# Designing a minibinder for ribose-5-phosphate isomerase B

A lone histidine, flanked on its helix by two glutamines, marks the target site on ribose-5-phosphate isomerase B from Actinomycetes. Neighbouring helices add small hydrophobic side chains and several acidic ones.

Target sequence: MRVYLGSDHAGFELKQQIIAHLEQSGHQPIDCGAFSYDADDDYPAFCIAAATRTVADPDSLGIVLGGSGNGEQIAANKVPGARCALAWSVETAQLAREHNNAQLIGIGGRMHTVAEALAIVDAFVTTPWSKAPRHQRRIDILAEYERTHQAPPVPGAVG

Starting binder, 64 residues: MTIKIRTSEDVRRLVRLFQAQAKEQGFETREANSALSAFLEENRELEEYSEEEFAEFLKSYKKR

A model of the two together, with the target as the first chain:
Amino acid sequence: MRVYLGSDHAGFELKQQIIAHLEQSGHQPIDCGAFSYDADDDYPAFCIAAATRTVADPDSLGIVLGGSGNGEQIAANKVPGARCALAWSVETAQLAREHNNAQLIGIGGRMHTVAEALAIVDAFVTTPWSKAPRHQRRIDILAEYERTHQAPPVPGAVG
Amino acid sequence: MTIKIRTSEDVRRLVRLFQAQAKEQGFETREANSALSAFLEENRELEEYSEEEFAEFLKSYKKR
């Protein structure tokens, strides 16, 4: 599996561990930065680069990392077509794939032990999209809004 | 066998070995990931991990 990764300084160390782990597990991690530790760097450029490449590559996934993962998830979701979930457990990583067809997850480097974060990553990269029609319908609503910037109908607001 | 946690490589080895062990005991990938996560959450502060303790954990986990 090709996996694009982006982080600021707060996620840098964990990103290096995830890269090594993914390589040792037979995946193809691709580092989108930061490429060295810089305590003053800003996460958006690295996260947007990872998300952009993931969306452009249909058979890939992506992981963005920081302190809590919140800002990184927000930044990734600014990329058109990106669906980035925050994963703070194996269960939330599995659901992100199964229910939301998330191409990316955000992980908080300060929120987990390394072992826990690696388990979250494995859950993410090994869990398939379910393709359930109800979940696809909801994804399509998001995509239509993103394309048109027209608010979807609110059930019960007409008639 | 006991895996002592001294370096980041030890952590990566632990995760890979314990996932493989869960699969050898018949866990599907989804359940193996869940079982390992549960074990790690119950044992967060250990400096070493036992394959035997994980094997016993897995027997209990299957009964859930």
């Amino acid at each position: 599996m090709r996996v694009y990764l982006g982080s600021d300084h707060a996620g840098f160390e964990l990103k290096q561990q995830i890269i090594a782990h993914l390589e040792q597990s037979g995946h193809q991690p691709i580092d989108c930065g930061a490429f060295s530790y810089d305590a003053d760097d800003d996460y958006p450029a690295f996260c947007i680069a990872a998300a952009t490449r993931t969306v452009a590559d249909p058979d890939s996934l992506g992981i963005v990392l920081g302190g809590s993962g919140n800002g990184e998830q927000i930044a990734a979701n600014k990329v058109p077509g990106a669906r980035c979930a925050l994963a703070w457990s194996v269960e939330t990583a599995q659901l992100a794939r199964e229910h939301n067809n998330a191409q990316l997850i955000g992980i908080g480097g300060r929120m987990h032990t390394v072992a826990e974060a690696l388990a979250i990553v494995d859950a993410f990269v090994t869990t398939p999209w379910s393709k359930a029609p109800r979940h696809q319908r909801r994804i399509d609503i998001l995509a239509e809004y993103e394309r048109t910037h027209q608010a979807p109908p609110v059930p019960g607001a007409v008639g | 066998m006991t895996i002592k946690i001294r370096t980041s490589e030890d952590v990566r080895r632990l995760v890979r070995l314990f996932q493989a062990q869960a699969k050898e005991q018949g866990f599907e990938t989804r359940e193996a990931n869940s079982a390992l996560s549960a074990f790690l959450e119950e044992n967060r502060e250990l400096e070493e991990y036992s394959e035997e303790e994980f094997a016993e954990f897995l027997k209990s986990y299957k009964k859930r």

Every structure and outcome here is computed, with nothing measured in a lab. Each mutant is made from the best design so far and compared with it. Residues belong to the binder unless marked as the target's.

## S34Q/E53Q

Q: S34, on helix 2, only grazes target V90 and Q94, while E53, on helix 3, has no lasting contact. Which way does predicted affinity move with S34Q/E53Q?

A: Upward, and both replacements are carried forward. Q34 hydrogen-bonds to target Q94, while Q53 stays out of contact. Glutamine's longer reach at position 34 is the likely reason, though neither change is tested alone.

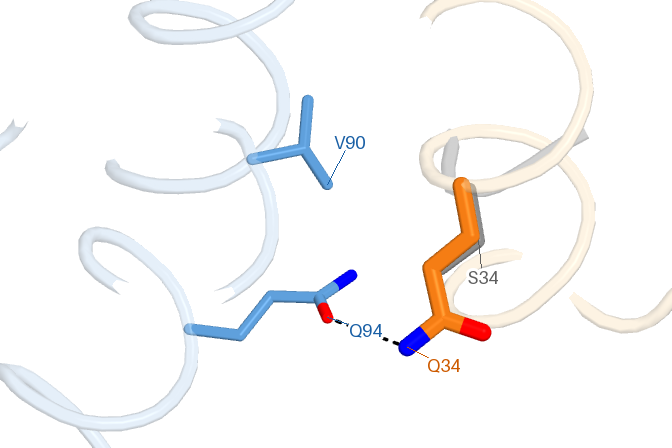
S34Q beside target V90 and Q94, with the old side chain gray, the new one orange and the target's residues blue. Only one of the repeated predictions is pictured each time, with dashes for its possible hydrogen bonds; the text goes by what most predictions agree on, which may be fewer bonds.

## R13E

Q: R13, on helix 1, makes no regular contact with the target. Should we expect R13E to boost binding?

A: No, expect a steep decline. The binder can no longer be placed reliably. Direct contacts do not explain this, though the charge reversal may be unwelcome near an acidic surface.

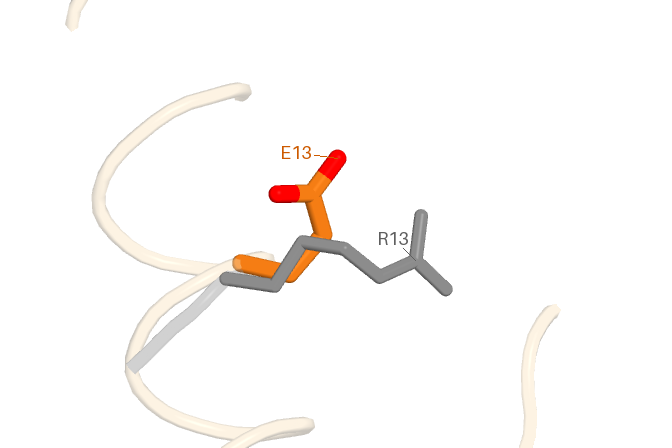
R13E, with no target residue close enough to draw.

## V11F/R44Q

Q: V11, on helix 1, rests against target V114 and A115, and loop residue R44 forms a salt bridge with target E116. With V11F/R44Q, is predicted binding tightened or loosened?

A: Greatly loosened, by the look of it, with no convincing bound arrangement. Phenylalanine may be too bulky for valine's space, and neutral glutamine cannot keep the salt bridge. Either could be responsible.

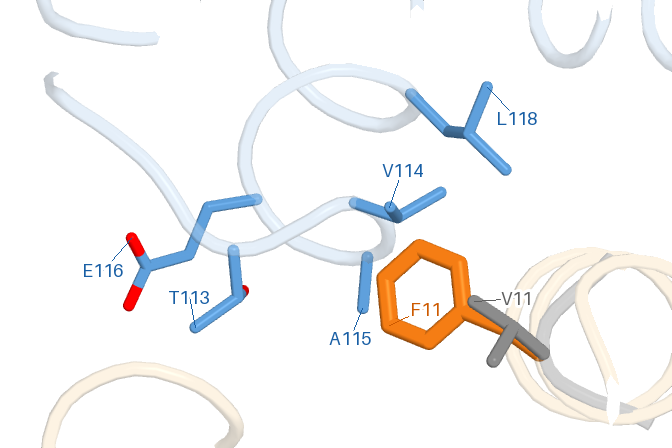
V11F among target T113, V114, A115, E116 and L118.

## R16K/R30H

Q: R16, on helix 1, hydrogen-bonds to target Q24. R30, on helix 2, has a backbone hydrogen bond with target Q94 and a salt bridge with target E98. Does R16K/R30H hurt or help predicted binding?

A: It hurts badly, leaving the binder's position uncertain. Lysine keeps the charge but lacks arginine's broad hydrogen-bonding tip, while histidine is shorter and mostly neutral. Their effects cannot be separated here.

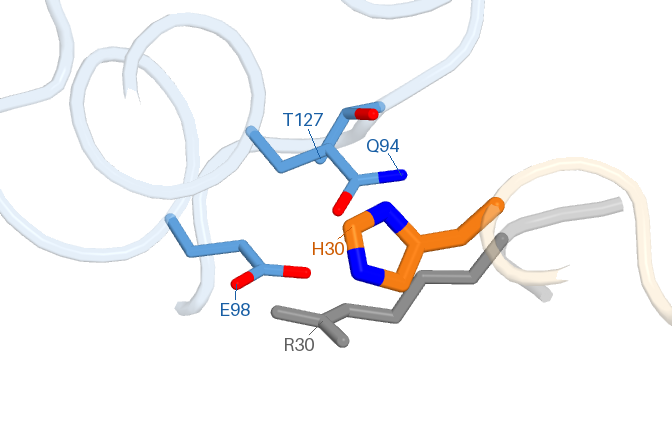
R30H near target Q94, E98 and T127.

## Q19L

Q: Q19, on helix 1, lies against target D122 and hydrogen-bonds to it. Does Q19L tighten or loosen the modelled complex?

A: It loosens the complex sharply, and no dependable arrangement emerges. Leucine's side chain cannot hydrogen-bond, which may matter in a design where glutamine is making that bond.

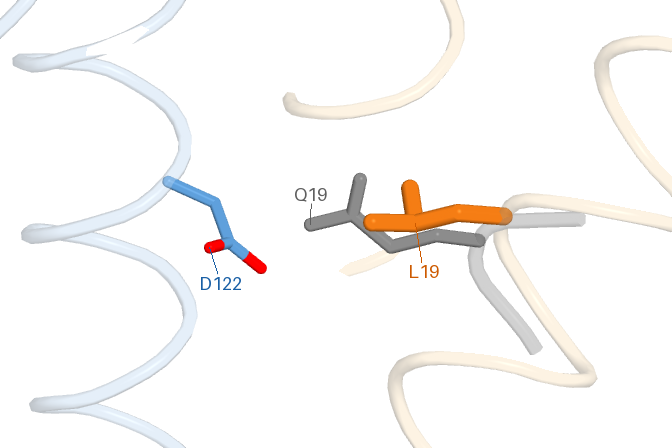
Q19L beside target D122.

## S8Y/S37D

Q: S8, on helix 1, hydrogen-bonds to target Q17, and S37, on helix 2, sits against target V90. Where does S8Y/S37D take the predicted affinity?

A: Far downward, with no clear docking position. Tyrosine may crowd a spot suited to serine, or aspartate may pay for bringing a charge against a hydrophobic valine.

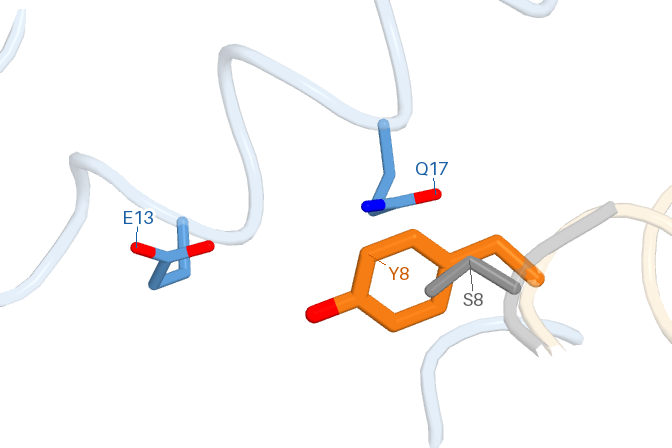
S8Y near target E13 and Q17.

## R16Y/N33H

Q: R16 bonds to target Q24, while N33, on helix 2, touches target A123 and hydrogen-bonds to target T126. Is R16Y/N33H expected to boost binding?

A: No, a decline is predicted. H33 keeps both contacts and adds target D122, but Y16 has no steady partner. R44 also shifts its packing from target E116 to target T113. The lost bond at position 16 is a plausible cause, though it is not isolated.

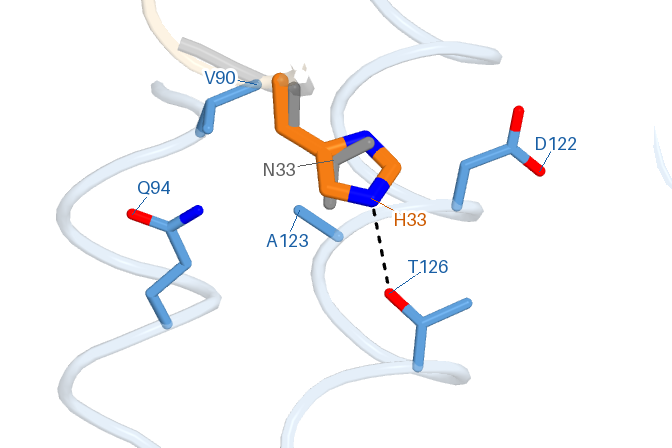
N33H among target V90, Q94, D122, A123 and T126.

## R30I

Q: R30 lies along target Q94 and pairs with target E98. With R30I, is modelled binding tighter or looser?

A: Much looser, and the binder has no trustworthy placement. This single replacement shows that position 30 matters. A short, branched hydrocarbon cannot offer the target's glutamate a positive charge, which probably accounts for the loss.

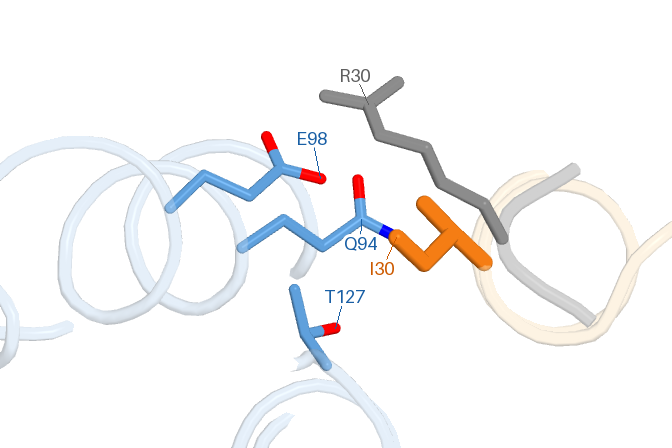
R30I near target Q94, E98 and T127.

## R6K/T7E

Q: R6 and T7 occupy the loop before helix 1, and neither holds a target contact. Does R6K/T7E hurt or help computed binding?

A: It helps, and both replacements join S34Q/E53Q in the best design so far. Neither new residue engages the target, so contacts do not explain the gain. One possibility is that glutamate steadies the start of helix 1, where negative charge is generally favourable.

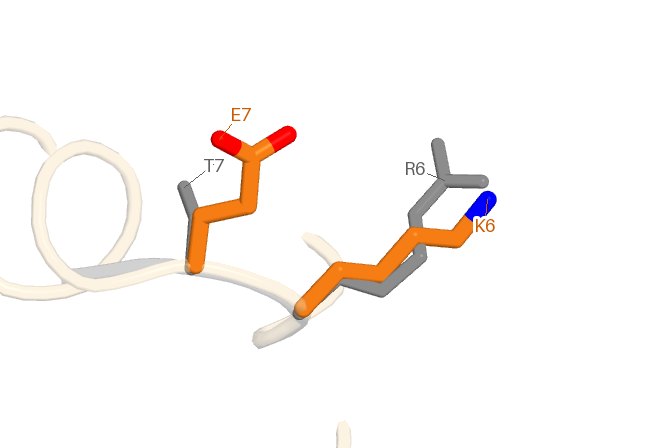
R6K/T7E, with no target residue close enough to draw.

## R12Y/N33Q

Q: R12, on helix 1, hydrogen-bonds to target Q17 and Q24 while lying across target A20, H21 and L118. N33 meets target A123 and T126. Does R12Y/N33Q tighten or loosen the modelled complex?

A: It loosens it greatly. Y12 keeps the packing but makes neither hydrogen bond, and V15 and R16 lose some packing too. Q33 retains its partners and adds a bond to target Q94. This suggests, without proving, that covering the surface at position 12 is not enough.

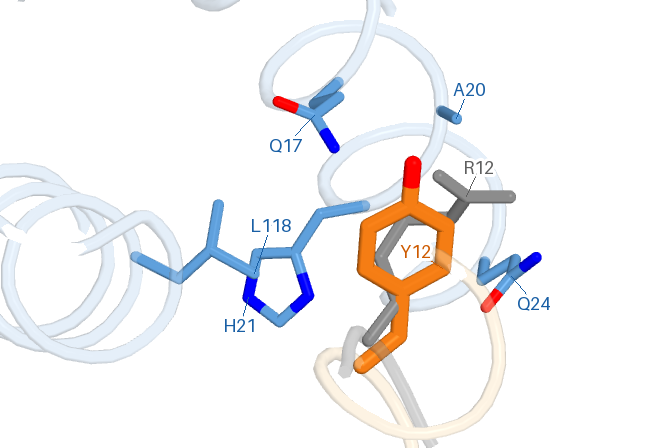
R12Y among target Q17, A20, H21, Q24 and L118.

## E9D/N33Y

Q: E9, on helix 1, now hydrogen-bonds to target Q24, and N33 bonds to target T126. Which direction does predicted affinity take with E9D/N33Y?

A: Steeply downward, with no reliable complex. The shorter aspartate may fall short of its partner, and tyrosine may not fit beside target A123.

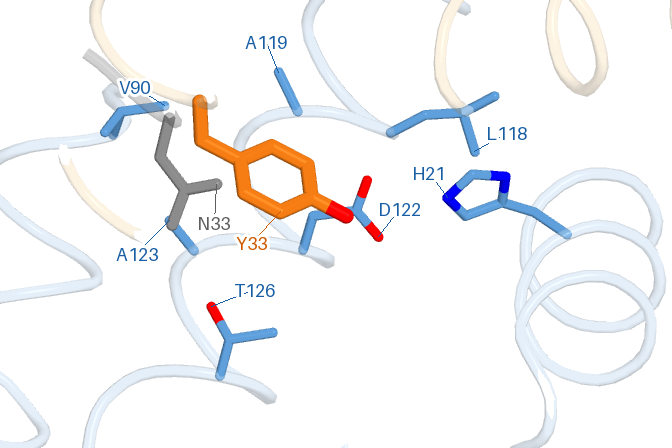
N33Y with nearby target residues, including A119, D122, A123 and T126.

## E9Q/R30Q

Q: E9 bonds to target Q24, and R30 engages target Q94 and E98. Should we expect stronger binding from E9Q/R30Q?

A: No, expect a large drop, with the binding geometry unresolved. Both replacements remove a charge. Losing the salt bridge to target E98 would fit the R30I result, although E9Q may contribute.

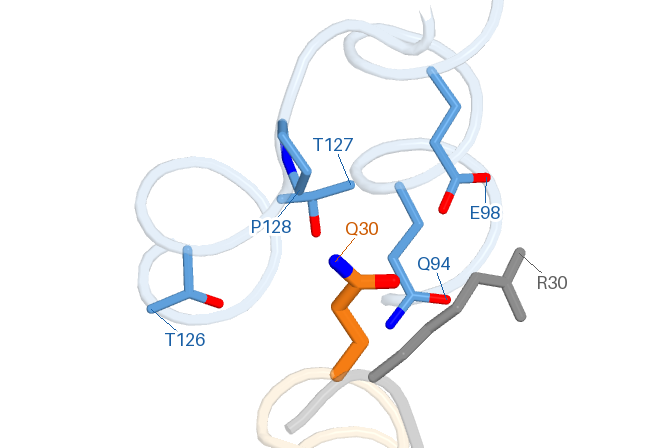
R30Q near target Q94, E98, T126, T127 and P128.

## R12H/L40Y

Q: R12 spans target Q17 and Q24, while L40, on helix 2, leans on target A115 and E116. With R12H/L40Y, is predicted binding tightened or loosened?

A: Severely loosened, it seems, and no credible placement remains. Histidine is probably too short to bridge the glutamines, and tyrosine may crowd the surface that leucine fits.

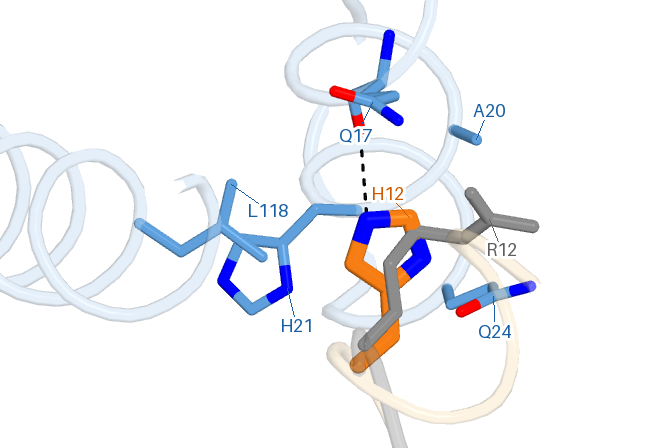
R12H among target Q17, A20, H21, Q24 and L118.

## E9N/R16K

Q: E9 and R16 both hydrogen-bond to target Q24. Say whether E9N/R16K hurts or helps predicted binding.

A: It hurts greatly, and the bound position becomes unclear. Both side chains stay polar but get shorter, so the bonds around target Q24 may depend on exact reach and geometry.

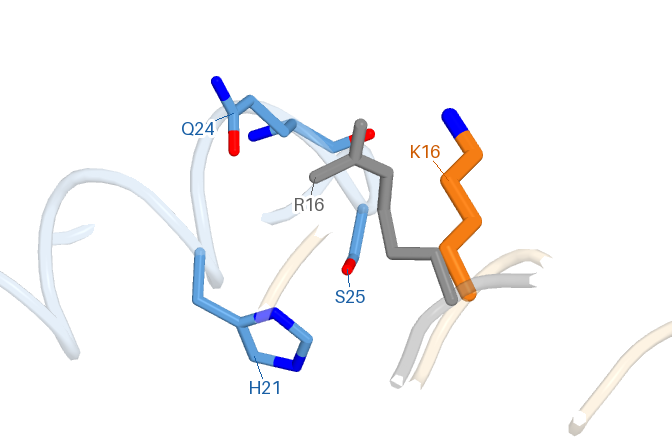
R16K near target H21, Q24 and S25.

## Q19L

Q: In the best design so far, which now includes R6K/T7E, Q19 only brushes target D122. Does Q19L tighten or loosen this modelled complex?

A: It tightens the complex and is carried forward. L19 settles against target D122, and L36, on helix 2, gains contact with target A119, while V15 loses target A115. Earlier, the same replacement removed a hydrogen bond. Here there is none to lose, so the added packing may be a net gain.

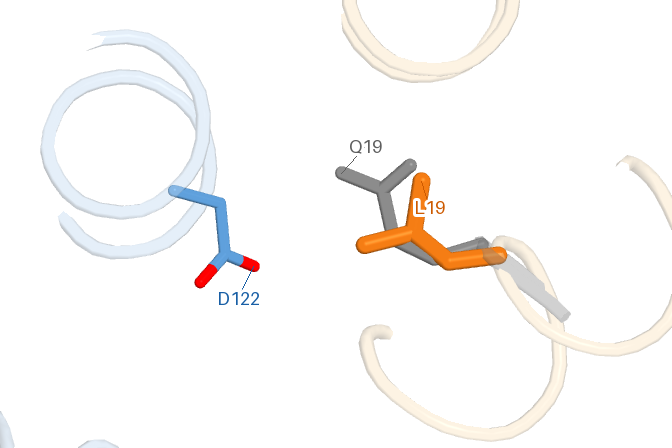
Q19L beside target D122.

## S8N/R12H

Q: S8 hydrogen-bonds to target Q17, and R12 to target Q17 and Q24. Which way does computed affinity move with S8N/R12H?

A: Downward. N8 touches target Q17, and H12 touches target Q17 and L118, but neither makes a hydrogen bond. E9, T29 and L36 lose contacts as well. New packing by V15 on target A115 and by E45 on target T113 apparently cannot compensate.

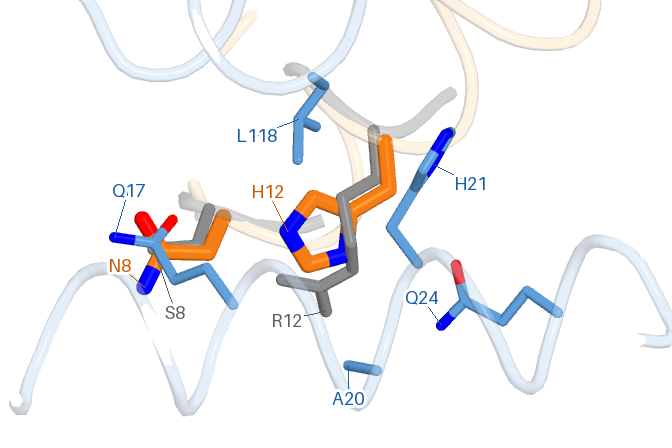
S8N/R12H among target Q17, A20, H21, Q24 and L118.

## R16T

Q: R16 rests on target Q24 and hydrogen-bonds to it. Should we expect a boost in binding from R16T?

A: No, expect a large decline. T16 merely skims target H21. E9 loses its bond to target Q24, and T29 and L36 lose packing, although V15 regains target A115. Arginine's reach and hydrogen-bonding tip seem important, consistent with the mutants carrying lysine or tyrosine here.

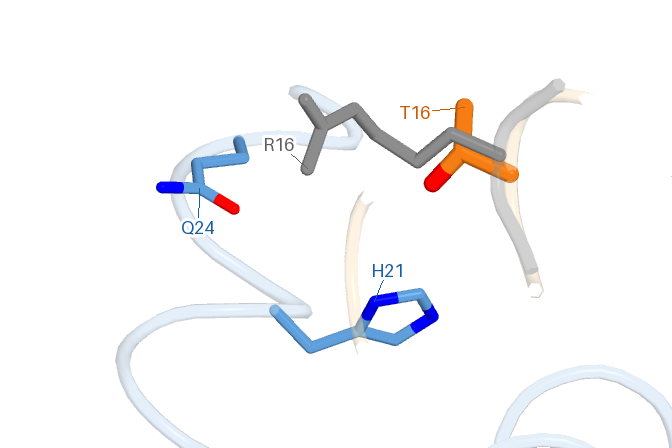
R16T near target H21 and Q24.

## R30A/S37L

Q: R30 engages target Q94 and E98, and S37 touches target V90. Does R30A/S37L leave predicted binding tighter or looser?

A: Far looser, with no well-defined complex. Alanine cannot form the salt bridge, echoing the other replacements of R30. Leucine might suit the target's valine or crowd it, and this pair cannot tell us which.

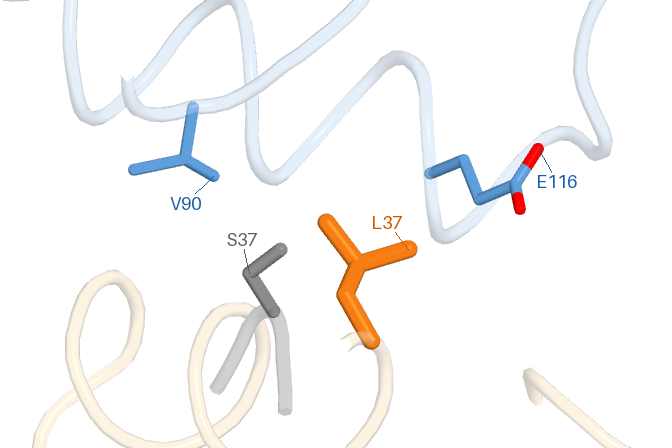
S37L near target V90 and E116.

## R12S

Q: R12 links target Q17 and Q24 and covers target A20, H21 and L118. Does R12S hurt or help modelled binding?

A: It hurts. S12 hydrogen-bonds to target H21 but reaches none of arginine's other partners. S8, E9 and R16 also lose their bonds to the target's glutamines, despite some new packing along helix 1. Arginine probably helps hold this whole network in place.

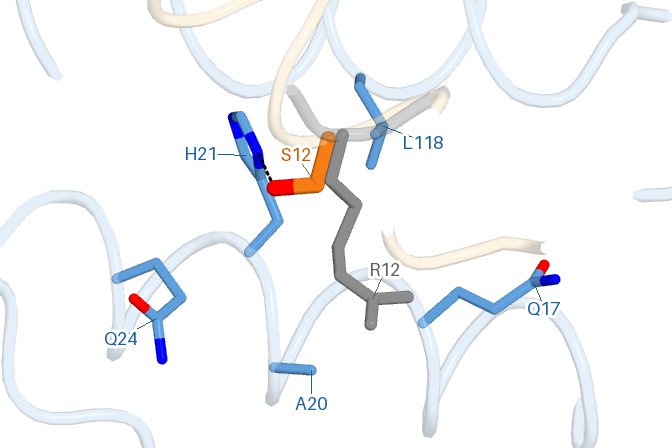
R12S among target Q17, A20, H21, Q24 and L118.

## What this target wants

The best design overall carries R6K/T7E/Q19L/S34Q/E53Q. It is predicted to bind far better than the start, with a confidently modelled interface.

Final sequence: MTIKIKESEDVRRLVRLFLAQAKEQGFETREANQALSAFLEENRELEEYSEEQFAEFLKSYKKR

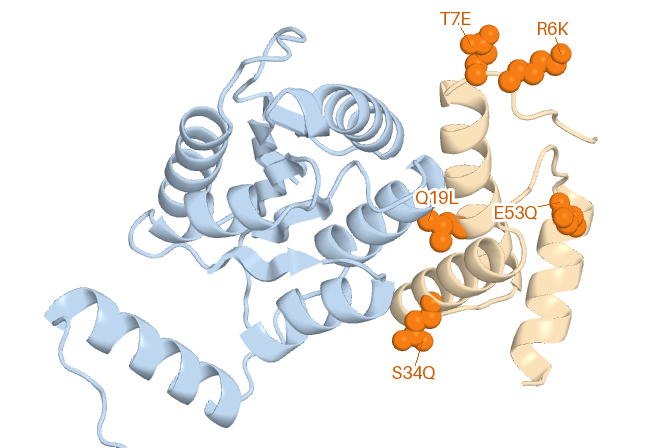
The final complex, with the target pale blue, the binder pale orange and the side chains that differ from the start as orange spheres.

The predictions favor three arginines, each supported by a single replacement. R12 bridges target Q17 and Q24 across target H21, R16 also bonds to target Q24, and R30 pairs with target E98. Polar side chains complete the network: S8 with target Q17, E9 with target Q24, N33 with target T126 and Q34 with target Q94.

For packing, the favored design sets aliphatic V11, V15, L36 and L40 against the target helix bearing V114, A115, L118 and A119, with small S37 beside target V90. Leucine at position 19 is favored only in the design where glutamine has already lost its hydrogen bond.

The predictions argue against replacing those arginines or reversing the charge of R13, even though it has no steady contact. They also discourage aromatic side chains at positions 8, 11, 12, 16, 33 and 40, though that evidence comes entirely from paired replacements.